# Mutations in a minibinder designed against a phage gp6-like head-tail connector protein

The target is a phage gp6-like head-tail connector protein.

Target sequence: MELYVTLEEVKKSIPGYVDYGKDDDRLTRLIKAAQSNLEKRLQRPLSDDGCLSDEGKLDEALRTAIIVKVATLYDTTSEISYARPYNTGIVEDLITPFIKFRGGSEV

Starting binder sequence: SAKERIERRLARALREVRRRALREPERVAREVDREVDRILDEIRRAGLSRADKARLVLESAKFFLEARRILREAARQ

This is the structural model for those sequences.
Amino acid sequence: MELYVTLEEVKKSIPGYVDYGKDDDRLTRLIKAAQSNLEKRLQRPLSDDGCLSDEGKLDEALRTAIIVKVATLYDTTSEISYARPYNTGIVEDLITPFIKFRGGSEV
Amino acid sequence: SAKERIERRLARALREVRRRALREPERVAREVDREVDRILDEIRRAGLSRADKARLVLESAKFFLEARRILREAARQ
């Protein structure tokens, strides 16, 4: 699976993160999980042209959805916490234009 | 600009958390929840480009996670 975000940018987005060199495999797995979750929500692969900019990079809205998901999962899996999915509404707003609808509700 | 105003609002909110978390952790936690909701609503209303909105959503998520980290550390002190 191609990764659309780097470990470095994910680490910069995790508050208070200290890089002891021990999280690379874990963070890579979280990125893959976040990307798979997003592809399932969009009903399309992230490699679709509609998800990419003219330069072939993933749209910033989708990259942000991945990064936020990874940072949230990292916080939750690192400690027992009451992390709320407070980003569900506004992240949904960001990704909605990329959702591929099935069922033929086309005009 | 609305983006700069929202960025300053996030920075101010974080400073308040750092200043007050040890003394009033429960009140600060409730204020963080409300402030995040208000900031996200402001982002929705601001008419920002998708790129600017995405950046501000990321910064808001980082604020929330950092605030929660500070409050957890304060509870352990």

All structures and binding effects described here are predicted by computation, and none comes from experiment.

(1) L65V, in helix 3 of the binder, is predicted to weaken binding greatly. Leucine rests against target P15, A71 and D75, whereas valine reaches only P15. The shorter side chain probably leaves this patch underfilled. The starting design remains the template for further mutations.

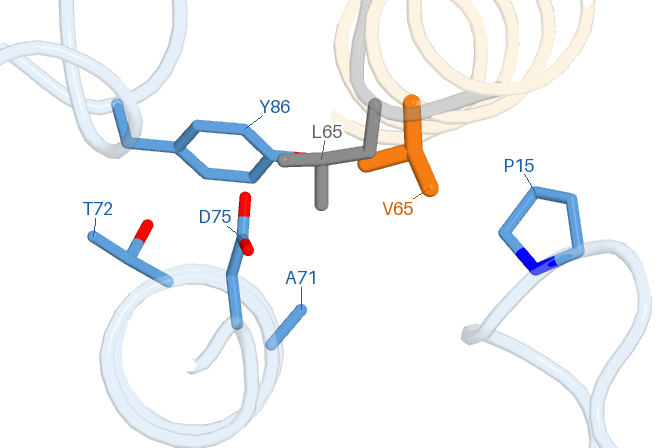
L65V near target P15, A71 and D75, with the old side chain in gray, the new one in orange and target residues in blue. Dashes in these pictures mark polar contacts in a single prediction; the text goes by what most predictions agree on, which may be fewer bonds.

(2) R69K, also in helix 3, leaves predicted binding about the same. Arginine lies against target G16, while lysine only grazes P15 and G16, and binder D33 loses its packing with target R84. The swap preserves the positive charge, and close contact with G16 seems to matter little. The template keeps R69.

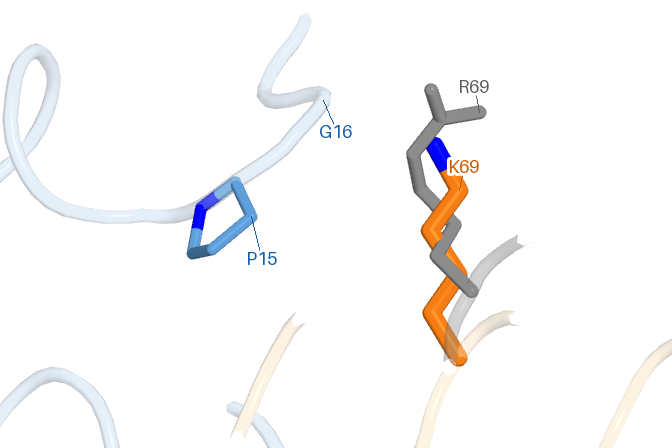
R69K beside target P15 and G16.

(3) With D37Y in helix 2, the variant comes out behind in the prediction. Aspartate forms a salt bridge with target R84; tyrosine gives this up and leans on P85. Binder V36 and L40 also gain contact with target P85, but binder D33 loses packing with R84. The added nonpolar contact apparently does not replace the charge pair, and D37 stays.

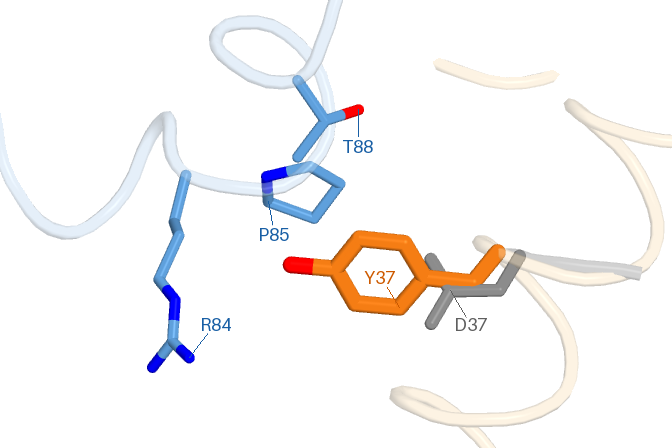
D37Y with target R84, P85 and T88.

(4) R50Q+A61K comes out far behind in the prediction. In the template, binder R50 pairs with target D59 and touches target A61 and F98, while binder A61 sits against target V68 and Y86. The variant cannot be placed reliably on the target. Either the lost charge or a lysine in a largely nonpolar site could be responsible, and neither mutation is kept.

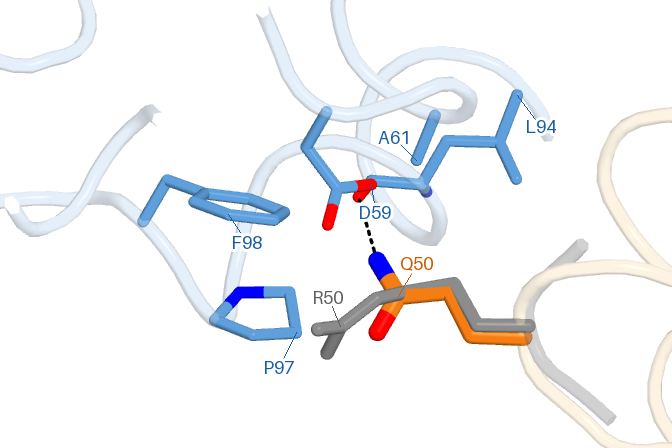
The R50Q site with target D59, A61, L94, P97 and F98.

(5) Binding is predicted to weaken with L58F in helix 3. Leucine only brushes target S13, T64, I67 and V68, and phenylalanine presses more closely on S13 and I67. However, binder R50 loses its salt bridge to target D59, and binder K62 its contact with target S13. The larger ring may displace the helix, so L58 stays.

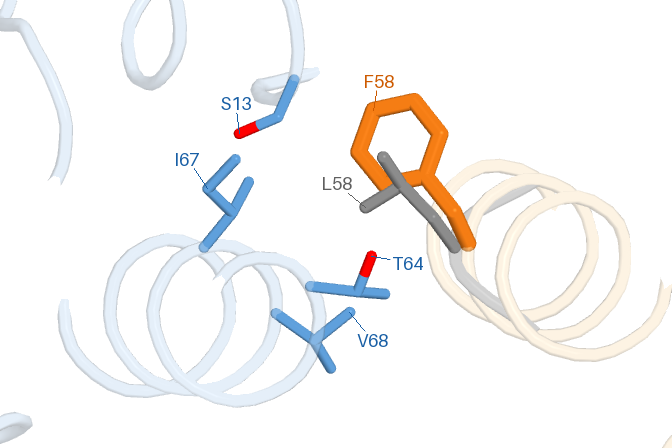
L58F among target S13, T64, I67 and V68.

(6) V36L, in helix 2, is predicted to strengthen binding. Both side chains contact target Y86, and the variant adds a hydrogen bond from binder S60 to that tyrosine. The longer leucine may settle Y86 in a position that suits this bond. This variant becomes the template.

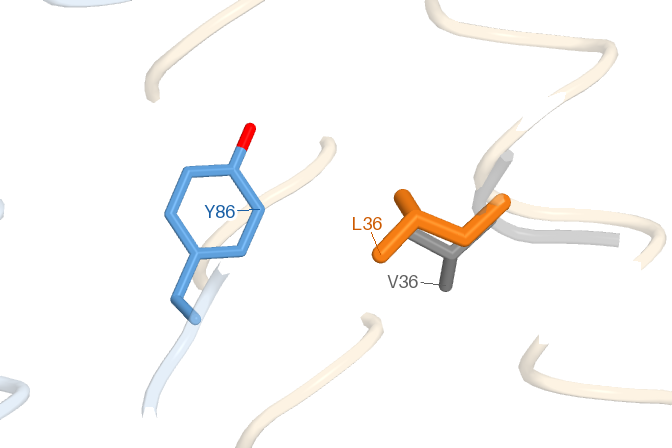
V36L next to target Y86.

(7) For R50N+R68K, both in helix 3, the prediction is much weaker binding. N50 loses the salt bridge to target D59 and has only glancing contact with target A61 and L94. K68 stays positive but trades the salt bridge to target D75 for contact with Y82. The hydrogen bond from binder S60 to target Y86 also disappears. The effects of the two mutations cannot be separated, and both are dropped.

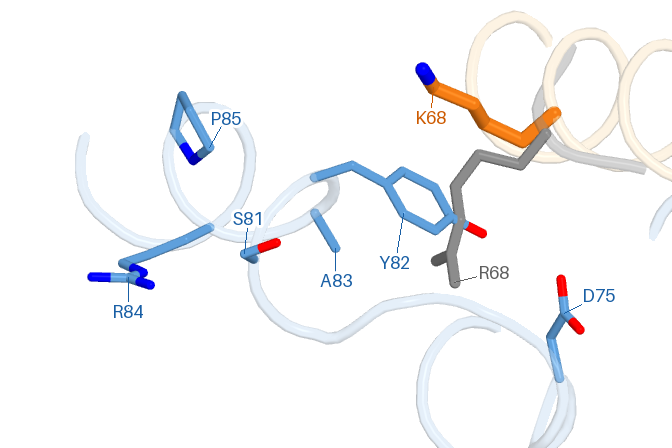
R68K with target D75 and the loop from S81 to P85.

(8) L58A falls far behind the template in the prediction. Leucine in this template contacts target I67, while alanine scarcely reaches T64 and V68. Binder L36 and S60 both lose their hold on target Y86, and binder A54 separates from target L94. Leucine probably helps seat the whole helix, and it is retained.

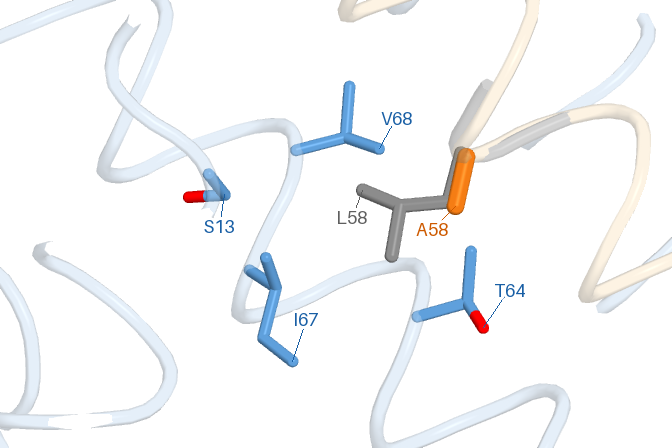
L58A facing target S13, T64, I67 and V68.

(9) A61M+K62D is predicted to weaken binding sharply. The original helix 3 residues contact target V68 and Y86 (binder A61) and target S13 (binder K62). The variant yields no trustworthy bound arrangement, so contacts cannot show whether the added bulk or the charge reversal is at fault. The template is unchanged.

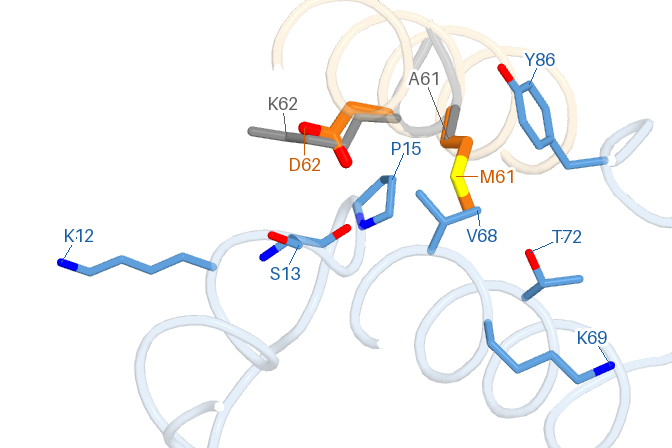
A61M+K62D overlaid on the template's pose, near target K12, S13, V68 and Y86.

(10) L36F+L58P also comes out far behind in the prediction. F36 makes no consistent contact where leucine met target Y86, and P58 touches target T64 instead of I67. Binder K62 and R68 gain hydrogen bonds to the target backbone, but packing with target I90 and L94 is reduced. Proline may distort helix 3, although its effect is not isolated here. Neither mutation is carried forward.

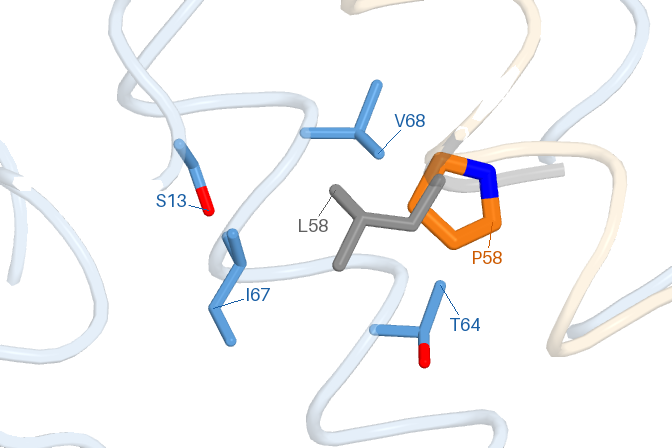
L58P with target S13, T64, I67 and V68.

(11) R68Y weakens predicted binding. Tyrosine lies against target A83 and R84 but cannot reproduce arginine's salt bridge to D75. Binder L36 also shifts from target Y86 to I90. The lost charge pair is a likely cause, and R68 stays.

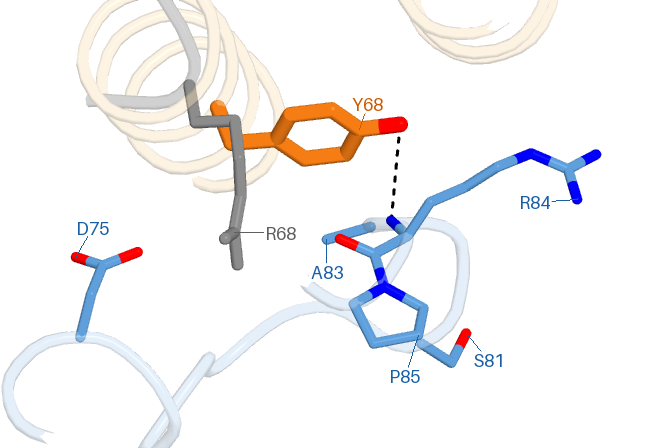
R68Y near target D75, A83 and R84.

(12) A61Y comes out about level with the template in the prediction. Tyrosine keeps alanine's contacts with target V68 and Y86 and adds a hydrogen bond to the N87 backbone. Binder R55 gains a salt bridge to target E60, while binder S60 loses its bond to target Y86, so the changes may cancel. The site evidently can hold a large side chain, but the template keeps alanine.

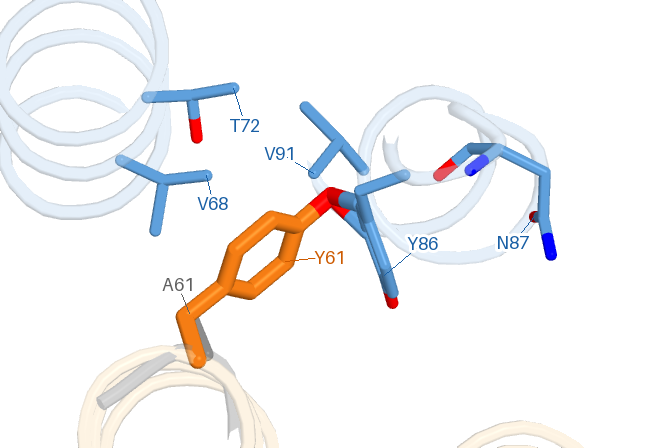
A61Y with target V68, Y86 and N87.

(13) A large loss of binding is predicted for R68A. Alanine touches target Y82, the salt bridge to D75 is gone, and binder L36 and S60 both disengage from target Y86. As with tyrosine, the result suggests that arginine's reach to D75 helps anchor the binder beside this target loop. The mutation is discarded.

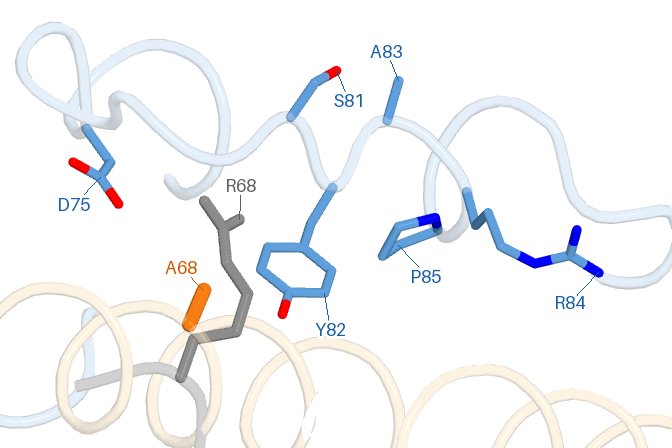
R68A with target D75, Y82 and neighboring loop residues.

(14) With L58V, the variant comes out far behind in the prediction. Leucine contacts target I67, but the valine variant has no dependable binding position to compare. Valine is shorter and less favorable in helices, and either property could matter. Since phenylalanine and alanine also fare worse, the site seems to suit leucine's particular size and shape, and L58 remains.

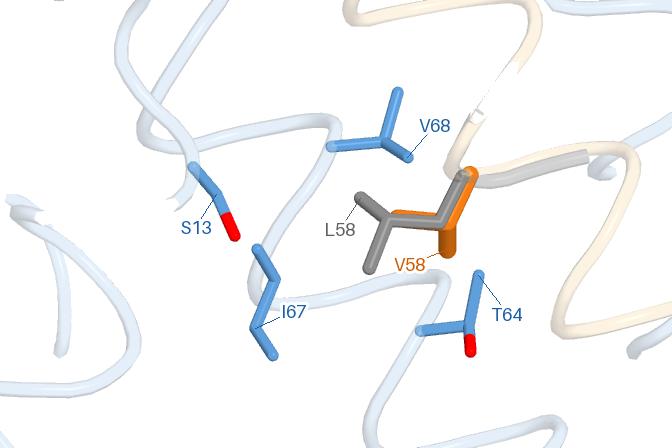
L58V overlaid on the template's pose, near target S13, T64, I67 and V68.

(15) F64N, in helix 3, comes out ahead in the prediction. Phenylalanine lies against target P85 and Y86. Asparagine retains the Y86 contact and hydrogen bonds to the backbone of R84 and Y86, while binder A29 gains contact with target A83. A small amide probably suits the loop's exposed backbone better than a nonpolar ring does. The new template carries V36L+F64N.

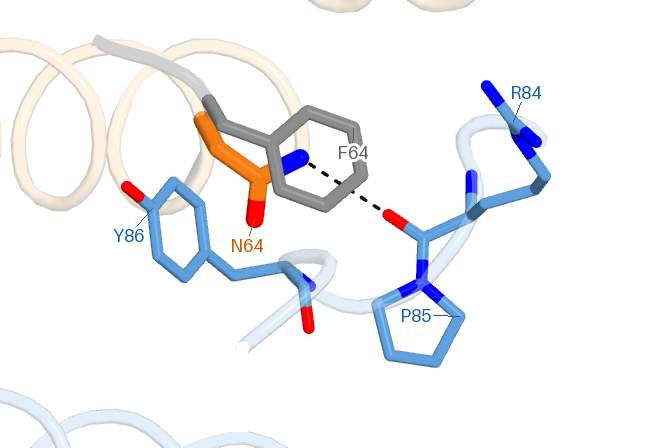
F64N against target R84, P85 and Y86.

(16) L40M, in helix 2, is predicted to weaken binding considerably. Methionine keeps leucine's contact with target I90 and also reaches Y86. Further along the helix, however, binder P25 and E26 lose target Y82, and binder A29 loses target A83. The local gain may come at the cost of shifting helix 2 off the loop. The mutation is not adopted.

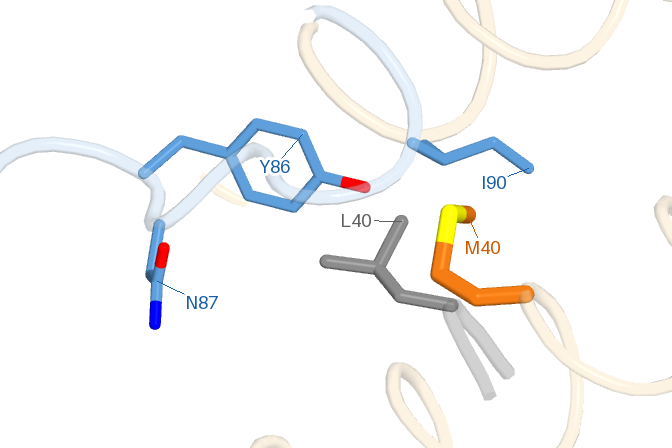
L40M with target Y86, N87 and I90.

(17) The prediction puts R50F+R68H far behind. F50 spreads over target A61, L94, P97 and F98 but forfeits the salt bridge to D59. In this template, binder R68 pairs with target D75 and hydrogen bonds along the loop at S81, A83 and R84; histidine merely touches R84. Binder N64 also loses its bonds to the target backbone. These polar losses probably outweigh the added packing, though neither mutation is tested alone. Both arginines stay.

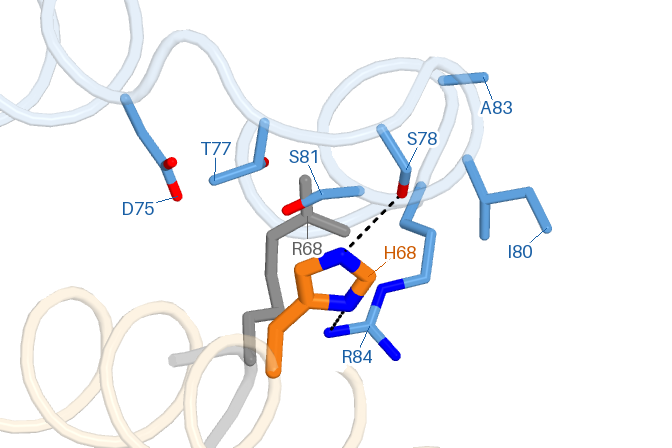
R68H near target D75, S81, A83 and R84.

(18) L36V+L40H is predicted to strengthen binding. Position 36 returns to its starting valine and still contacts target Y86. H40 keeps leucine's contact with target I90, and it both lies against Y86 and hydrogen bonds to it. That bond, which methionine does not make, may explain the gain, but the smaller residue at 36 could also contribute. The pair is carried into the template.

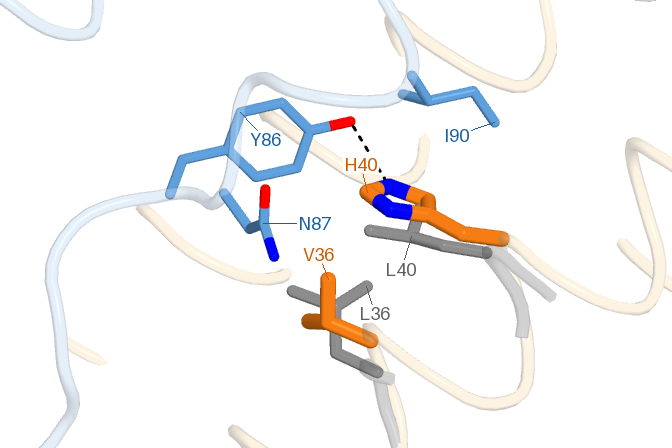
L36V+L40H around target Y86, N87 and I90.

(19) L65W comes out behind in the prediction. Tryptophan retains contact with target P15 and A71 and adds V68, but loses D75. Binder A61 separates from target V68, and binder A54 from target T64, suggesting that the large ring pushes helix 3 outward. With valine apparently too short, leucine is the best fit tried here and is kept.

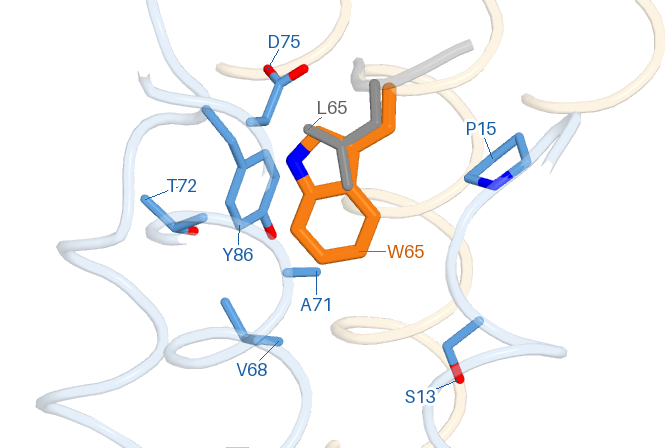
L65W among target P15, V68, A71 and D75.

The best design is variant 18, which differs from the start by L40H+F64N and is predicted to bind much more strongly, with a confidently modelled interface.

Final binder sequence: SAKERIERRLARALREVRRRALREPERVAREVDREVDRIHDEIRRAGLSRADKARLVLESAKFNLEARRILREAARQ

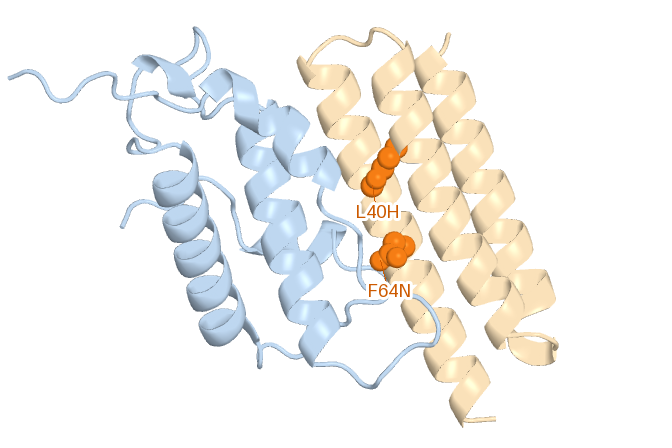
The final complex, with the target in pale blue, the binder in pale orange and the side chains that differ from the start as orange spheres.

The predictions favor a binder that surrounds target Y86 with both packing and hydrogen bonds. Binder N64 supplies a small amide for the loop backbone, and S60 and H40 bond to Y86. Position 36 suits an aliphatic residue: leucine is favored over valine alongside L40, while the best design pairs valine with H40.

Against the target's helices, the predictions favor leucine at binder positions 58 and 65, where both smaller and aromatic replacements fare worse. Binder A54 and V57 add nonpolar contact around target I90 and L94. Position 61 accepts alanine or tyrosine, and position 69 arginine or lysine.

Charge pairs surround this core. The predictions favor arginine at binder position 68, reaching target D75 and the loop backbone, and aspartate over tyrosine at 37, near target R84. Binder R50, opposite target D59, is also worth keeping, although it is only ever replaced together with another residue. In the final model, binder D33, R44, R72 and R76 pair with target R84, D93, D75 and E79, respectively. The changes to avoid are methionine at 40, proline within helix 3, and mutations that gain local packing at the expense of salt bridges or of contacts elsewhere along the helices.